# Mutating a helical minibinder against FlgN

A tryptophan, large and flat, stands out in the mostly helical site considered here on FlgN, a flagella synthesis protein from Pseudomonas. Its partner was a 71-residue minibinder, mutated by a script that built each candidate on the running best. All structures and binding effects were computed with a model, and none was measured.

Target sequence: MSQKAKLLAVIESDIAADLEAFGQVLPLLDELHDRLLAHDGLAIEALNRRLDPWLAAIAERDARRGKILGAFGLSMDAASMARLLAAYPASQREALTRQWQRLGEIAHDCRQRNERNGRLLAMHNEILSQLLTGAGQEVTVYGQQGY

Starting binder: DEARELIRRYRRARRSGDRDEKRRIRAAAQELARENEAQSAIIRYFLALESAERLNRRFFRRIHERLLRFA

Structure prediction before any mutation:
Amino acid sequence: MSQKAKLLAVIESDIAADLEAFGQVLPLLDELHDRLLAHDGLAIEALNRRLDPWLAAIAERDARRGKILGAFGLSMDAASMARLLAAYPASQREALTRQWQRLGEIAHDCRQRNERNGRLLAMHNEILSQLLTGAGQEVTVYGQQGY
Amino acid sequence: DEARELIRRYRRARRSGDRDEKRRIRAAAQELARENEAQSAIIRYFLALESAERLNRRFFRRIHERLLRFA
Repeated sequence: MSQKAKLLAVIESDIAADLEAFGQVLPLLDELHDRLLAHDGLAIEALNRRLDPWLAAIAERDARRGKILGAFGLSMDAASMARLLAAYPASQREALTRQWQRLGEIAHDCRQRNERNGRLLAMHNEILSQLLTGAGQEVTVYGQQGY
Repeated sequence: DEARELIRRYRRARRSGDRDEKRRIRAAAQELARENEAQSAIIRYFLALESAERLNRRFFRRIHERLLRFA
């Protein structure tokens, strides 16, 4: 197997792995939203632990995709990826292009969930900051003990 | 109390970008949560929020800024 064929096989395998990973991530981000609304710290912590390895693997494959594109003299953009997909045998090209398009769609859905969760996190951090500001201002409660 | 002081220290370390101090404080907070049931709820909630925010930022860097440039 040529080195070019090996690199193309990695891209194909990584697209399939990312489809699986984002498919697992999407419902977890929906559950995280619900746990944030419920202020369920234990569930939030458990979901973060479940999400972490998926995101680490996605990041690793993204870095590898960039290196492979670079090895072909290409860039990290849509036009370069389209050129890379065109290098596959015709029998595989249409199916792989559909998989890549689907990956973009589900990644965009995950982005929307992450942005929604980010807004809730900002709200929760503001509430916690207000609670800590009260503590940091030295609130005196003498009536409870001295009177 | 000790839990609130750890949370304040963590937030200062986050603002200054001191990763080693953040790691040390997170470990201390986890130990405090195991040792003190009365303070457990607020410190566990803080740790859960910090973990979720870290994951949110990783998702932003890896998905928002990188992969979706292809889409």

In the starting model, the binder's third helix supplied most of the interface, running from FlgN's His39 past its Asn114 to its Trp100. The first helix rested against FlgN's Leu128 and Leu132. Below, residues belong to the binder unless assigned to FlgN or the target.

## Arg11Asp and Phe70Leu

With Arg11Asp and Phe70Leu, predicted affinity rose, and the candidate became the running best. Asp11 gave up arginine's hydrogen bond to target Ser129. Leu70 kept phenylalanine's contacts with target Met76, Asp77 and Trp100, exchanging target Leu69 and Met81 for Arg65. Leu67 also settled against target Trp100, so the smaller side chain at 70 may have let this end of the helix fit better.

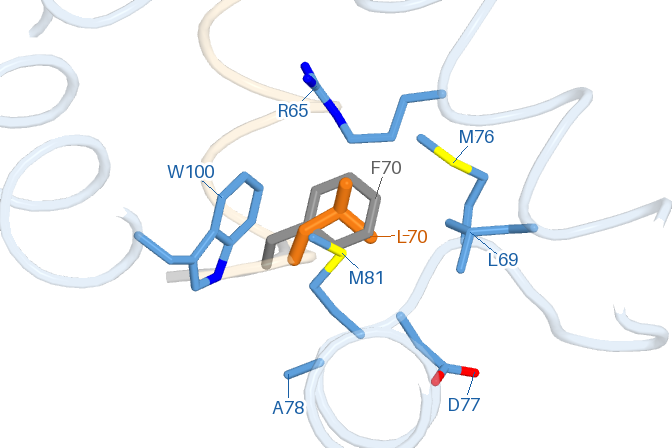
Phe70Leu near target Arg65, Met76 and Trp100, with the old side chain gray, the new one orange and target residues blue. Here and below, any dashes link polar atoms that lie close in one sampled model; only those that persist from model to model count as bonds in the text.

## Arg4Leu and Arg62Tyr

Arg4Leu and Arg62Tyr gave a better predicted binder, and both were kept. Each arginine had only grazed FlgN. Leu4 now lay against target Leu132, a natural hydrophobic pairing, while Tyr62 covered target Ala59 and Asp62. Either replacement could have helped by turning a loose contact into a closer one.

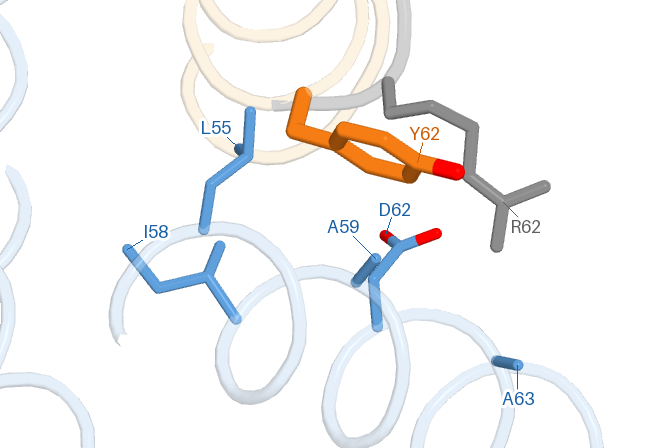
Arg62Tyr beside target Ala59 and Asp62.

## Phe59Ile and Ala71Phe

The candidate carrying Phe59Ile and Ala71Phe ranked higher and became the running best. Ile59 stayed on target Leu55 but traded target Val25 and Leu51 for Leu29 and Asn114. At the binder's tip, alanine had reached only target Trp100, whereas Phe71 extended to target Leu103 and Gly104. Glycine leaves room on a helix surface, which plausibly suited the ring.

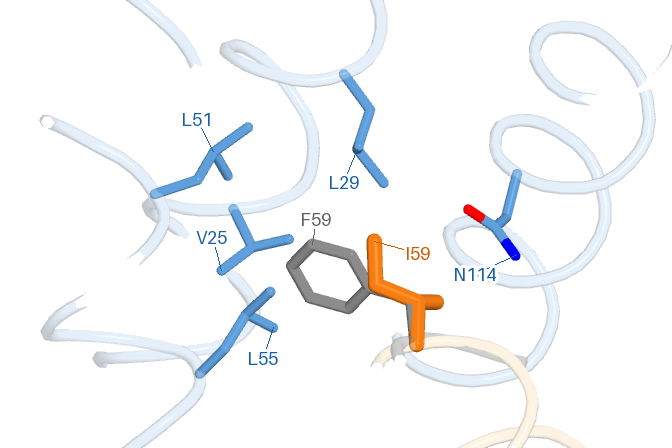
Phe59Ile among target Val25, Leu29, Leu55 and Asn114.

## Asn56Leu and Phe71Glu

Predicted affinity fell sharply with Asn56Leu and Phe71Glu, and both were discarded. Leu56 kept a backbone hydrogen bond to target Asn114 but could not make asparagine's side-chain bonds. Glu71 bonded to target His108 and left target Trp100 and Leu103. Lost hydrogen bonds and lost hydrophobic cover were both plausible costs, and the pairing did not separate them.

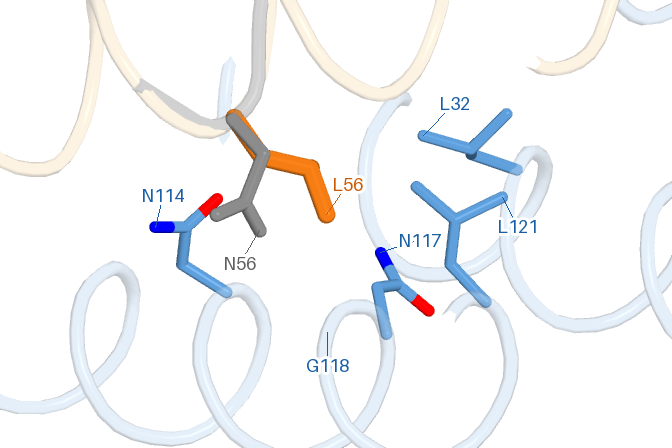
Asn56Leu near target Asn114, Asn117 and Leu121.

## Arg15Asn and Arg58Gly

Arg15Asn with Arg58Gly left predicted affinity essentially unchanged, so the running best stood. Arg15 had merely brushed target Ser129, and Asn15 had no lasting partner. Gly58 lost a salt bridge and a hydrogen bond to target Asp52. That bridge apparently contributed little, as is common for charge pairs open to water.

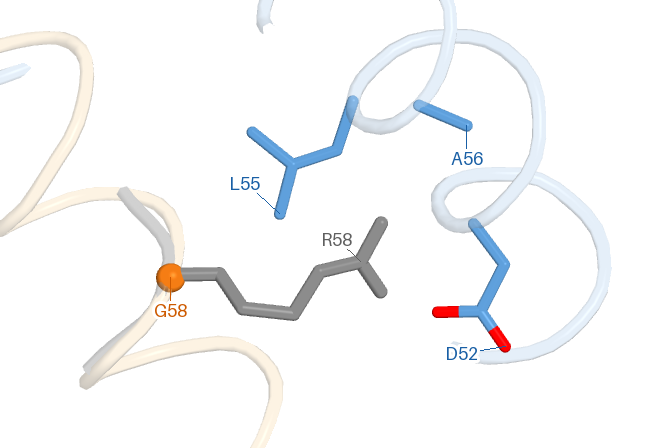
Arg58Gly beside target Asp52 and Leu55.

## Leu4Gln and Leu55Gln

Leu4Gln and Leu55Gln ranked level with the running best and were not adopted. Gln4 loosened the contact with target Leu132. Gln55 lost leucine's contact with target Leu51 but stayed against target Leu55 and bonded to the backbone of target Asn48. The new bond may have offset the reduced hydrophobic contact.

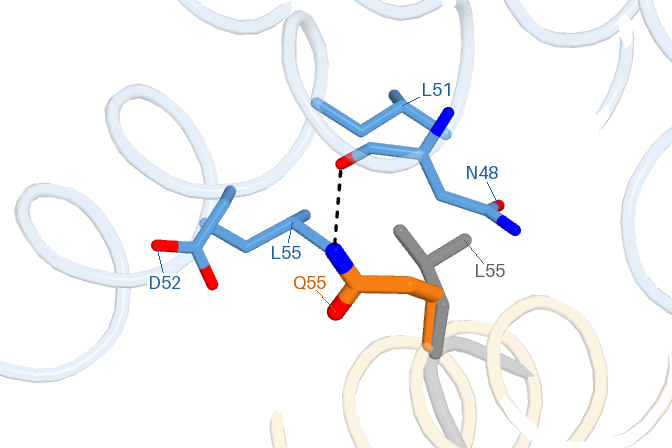
Leu55Gln near target Asn48, Leu51 and Leu55.

## Phe60Met and Ile63Glu

Together, Phe60Met and Ile63Glu were predicted to weaken binding and were dropped. Position 60 hardly reached target Asn114 with either side chain. Ile63 had sat against target Phe22 and Ala107; Glu63 kept the former and bonded to the backbone of target Arg111. Placing a charge on this hydrophobic patch was the likelier cost.

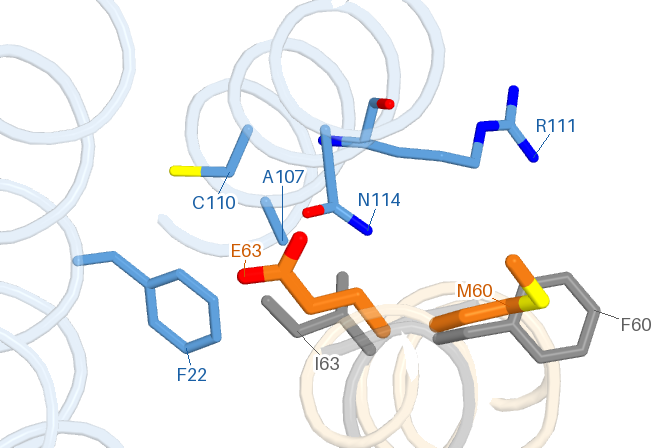
Ile63Glu and Phe60Met near target Phe22, Ala107, Arg111 and Asn114.

## Ile42Gly, Leu55Ala, Ile59Val and Ile63Gln

Combining Ile42Gly, Leu55Ala, Ile59Val and Ile63Gln produced a poorer predicted binder, which was set aside. Position 42 had no firm contact before or after, although glycine can destabilize a helix. Ala55 largely withdrew from FlgN, Val59 no longer reached target Leu29, and Gln63 lost target Ala107. The thinning of this hydrophobic stripe probably added up.

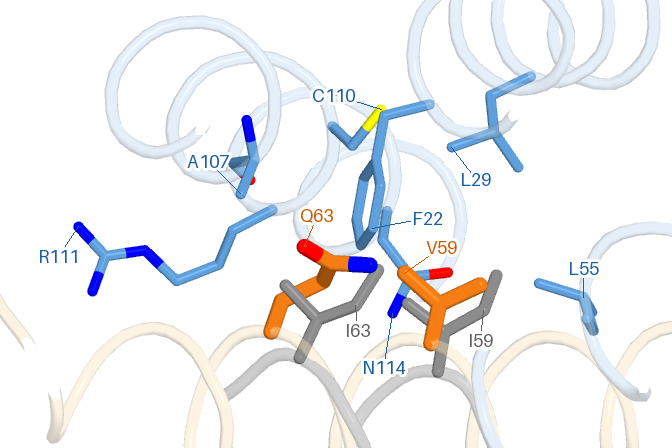
Ile59Val and Ile63Gln near target Phe22, Leu29, Leu55 and Ala107.

## Arg14Ala and Phe71Leu

Arg14Ala and Phe71Leu ranked lower, leaving the running best in place. Ala14 lost a faint contact with target Asn125. Leu71 retained target Trp100 and Gly104 but not Leu103, which Leu67 picked up instead. These small shifts did not clearly explain the decline.

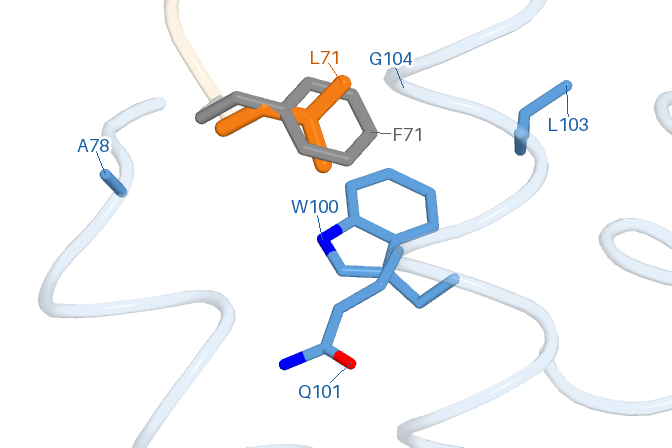
Phe71Leu beside target Trp100, Leu103 and Gly104.

## Tyr45Lys and Leu67Trp

Predicted affinity fell with Tyr45Lys and Leu67Trp, and neither was retained. Lys45 lost tyrosine's hydrogen bond to target His39 and its contact with target Gly41. Trp67 kept leucine's partners, target Phe22 and Trp100, and spread to target Asp18, Asp62, Arg65 and Leu103. Either the missing tyrosine outweighed this wider footprint, or the bulky ring fitted poorly.

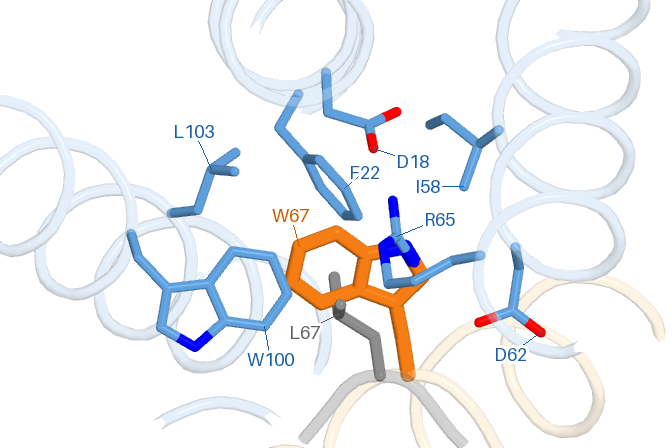
Leu67Trp among target Asp18, Phe22, Arg65 and Trp100.

## Ala52Ser and Asn56Pro

Ala52Ser with Asn56Pro made a far poorer predicted binder and was rejected. Ser52 stayed against target Leu121 and added a hydrogen bond to target Asn48. Pro56 lost the side-chain bonds to target Asn114. Proline also lacks the backbone NH that a helix needs, and distortion could explain why Tyr45, Ala48 and Ser51 all lost hydrogen bonds to FlgN.

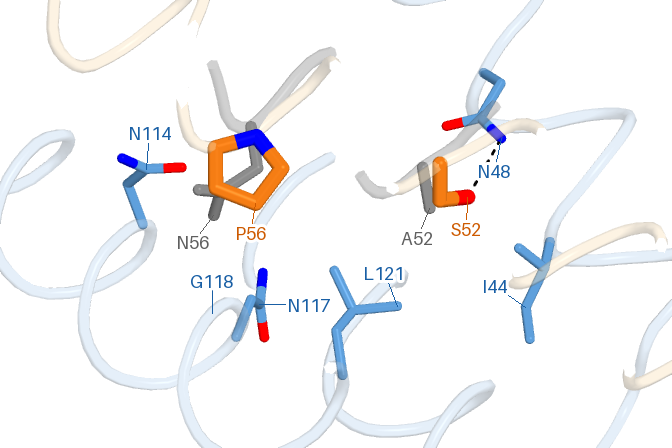
Asn56Pro and Ala52Ser near target Asn48, Asn114 and Leu121.

## Ala48Leu and Ile63Trp

Ala48Leu and Ile63Trp were predicted to weaken binding greatly and were not carried forward. Leu48 reached target Glu45 but lost alanine's backbone bond to target Asn48. Trp63 stayed on target Phe22 and traded target Ala107 for Val25, Leu55, Ile58 and Cys110. Meanwhile, Tyr45 and His64 lost hydrogen bonds and Ile59 left target Leu29, suggesting that added bulk pushed the helix out of position.

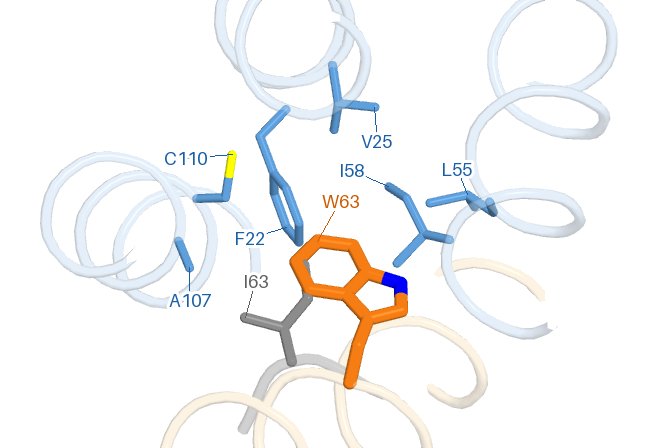
Ile63Trp among target Phe22, Val25, Ile58 and Cys110.

## Asp11Arg, Ser51Asp, Glu53Met and Asn56Tyr

Predicted affinity rose with Asp11Arg, Ser51Asp, Glu53Met and Asn56Tyr, giving a new running best. Arg11 restored the original bond to target Ser129, while Asp51 touched target Asn48 without serine's hydrogen bond. Met53 exchanged a bond to target Asn125 for hydrophobic contact with target Leu121. Tyr56 kept the backbone bond to target Asn114 and lay over target Gly118. Asparagine's side-chain bonds were therefore dispensable in this combination, perhaps because close nonpolar contact replaced them.

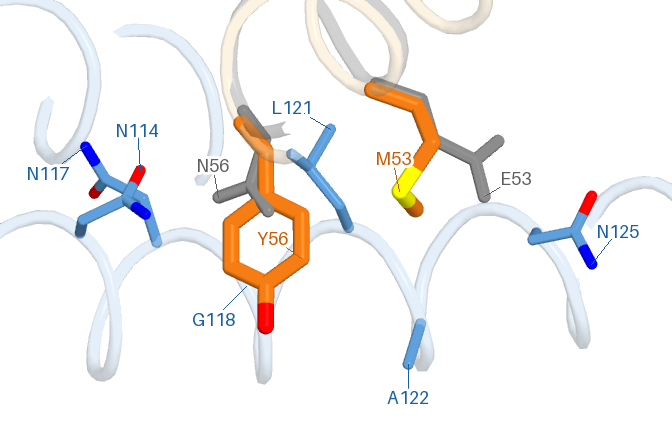
Asn56Tyr and Glu53Met near target Asn114, Gly118, Leu121 and Asn125.

## Arg19Glu, Leu49Ile, Phe60Arg and Phe71Leu

The set Arg19Glu, Leu49Ile, Phe60Arg and Phe71Leu ranked higher, and all were carried forward. Position 19 remained off the interface and position 60 at its fringe. Leu71 matched the contacts that phenylalanine had by then, target Trp100 and Gly104. The clearest change was Ile49, which added target Leu121 and Leu128 to leucine's contact with target His124, while Tyr45 also reached target His124 and Leu128. This tighter cluster was a plausible source of the gain.

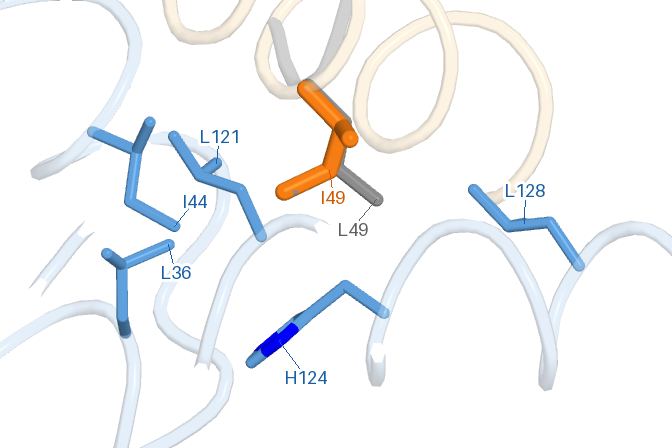
Leu49Ile against target Leu121, His124 and Leu128.

## Arg11Pro, Arg54His, Arg58Phe and Leu67Met

Arg11Pro, Arg54His, Arg58Phe and Leu67Met yielded a poorer predicted binder and were discarded. Pro11 abandoned target Ser129 and Leu132 and may have disturbed the first helix. His54 lost a salt bridge to target Asp52. Phe58 made closer contact with target Leu55 and Ala59, and Met67 kept leucine's partners, so the visible losses lay at 11 and 54.

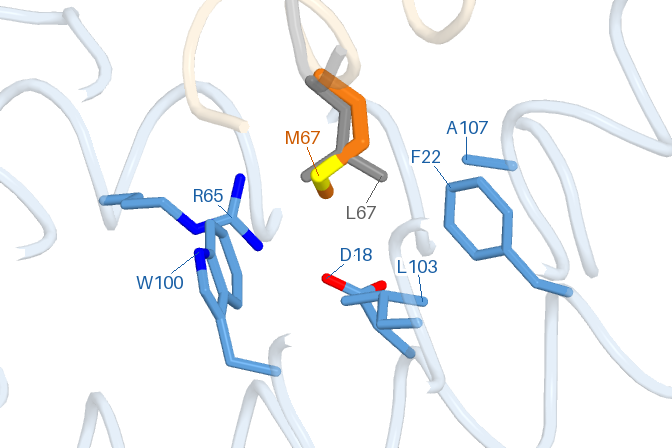
Leu67Met near target Phe22, Trp100 and Leu103.

## Ile7Met and Ile59Gly

Ile7Met and Ile59Gly were predicted to weaken binding, and the running best stood. Met7 lay against target Leu132 just as isoleucine had. Gly59, however, left target Leu29 and Leu55 uncovered. An empty hydrophobic pocket and a more flexible helix were the likely penalties.

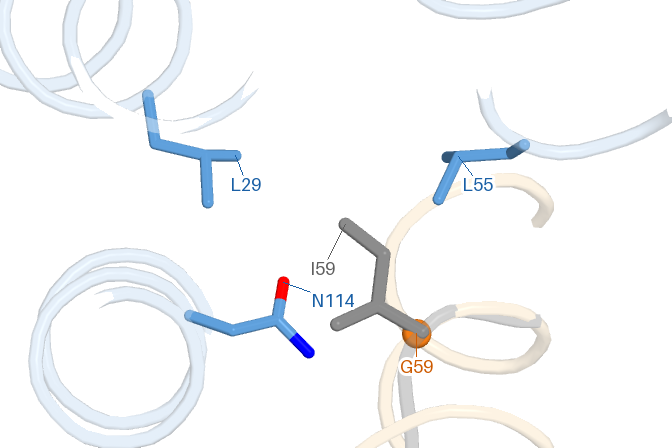
Ile59Gly near target Leu29, Leu55 and Asn114.

## Ile7Tyr, Ile42Lys, Tyr56Phe and Arg58Leu

With Ile7Tyr, Ile42Lys, Tyr56Phe and Arg58Leu, the candidate ranked lower and was dropped. Phe56 reproduced tyrosine's contacts, and Leu58 lost only glancing ones. Tyr7 extended to target Leu128, while Lys42 gave up isoleucine's contact with target Leu131. Tyr45 and Ile49 also lost part of their cluster, hinting that the mutations at 7 or 42 unsettled that region.

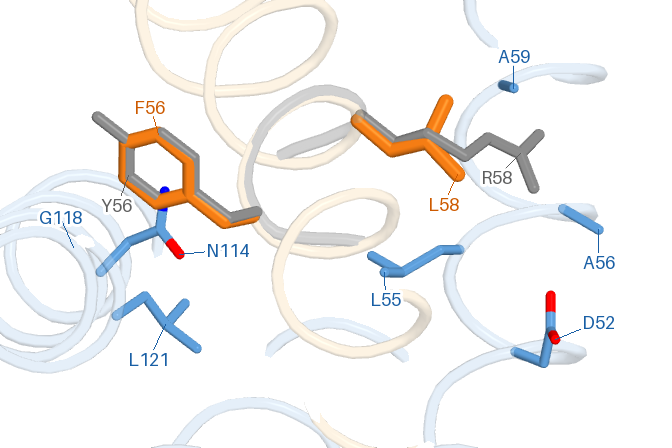
Tyr56Phe and Arg58Leu near target Leu55, Asn114, Gly118 and Leu121.

## Arg58Ile and Leu67Phe

Predicted affinity fell with Arg58Ile and Leu67Phe, so neither was kept. Position 58 remained marginal. Phe67 retained target Phe22, Trp100 and Leu103 and added target Arg65 and Ala107. No lost contact accounted for the result, although a rigid ring may have suited this space less well than leucine.

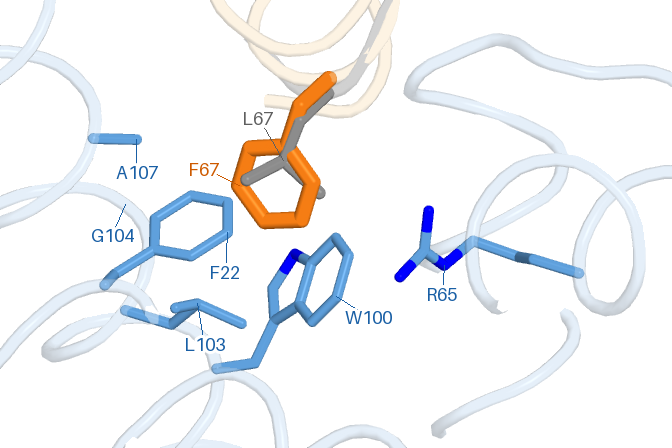
Leu67Phe among target Phe22, Arg65, Trp100 and Ala107.

## The resulting design

The overall best was the candidate that introduced Arg19Glu, Leu49Ile, Phe60Arg and Phe71Leu. It was a far better predicted binder than the starting design, with a confidently modelled interface.

Final binder: DEALELIRRYRRARRSGDEDEKRRIRAAAQELARENEAQSAIIRYFLAIEDAMRLYRRIRRYIHERLLRLL

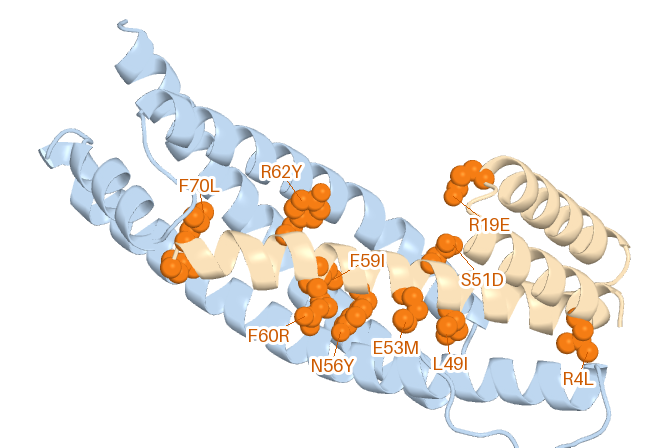
The final complex, with FlgN pale blue, the binder pale orange and side chains that differ from the start as orange spheres.

## What FlgN wants from a binder

Because mutations were always tested in groups, preferences at single positions remained inferences. The predictions favored a long helix with a stripe of medium-sized aliphatic side chains: Ile59 against target Leu29 and Leu55, Ile63 against target Phe22, and leucines at 67 and 70 around target Trp100. Position 71 accommodated either leucine or phenylalanine.

Farther along the site, they favored tyrosine at 56 over target Gly118, Ile49 and Met53 against target Leu121, and a small alanine at 48. Tyr45 combined hydrophobic contact with hydrogen bonds to target His39 and His124. The first helix covered target Leu132 with Leu4 and Ile7. Glutamine was tolerated at 4 and 55, and the salt bridge from 58 appeared dispensable.

The predictions disfavored candidates that put proline in a contacting helix, shrank Ile59, placed polar side chains at 63 or a charge at 71, or introduced larger rings at 63 or 67. Hydrophobic side chains that fitted the available space generally fared better than those that simply touched more of FlgN.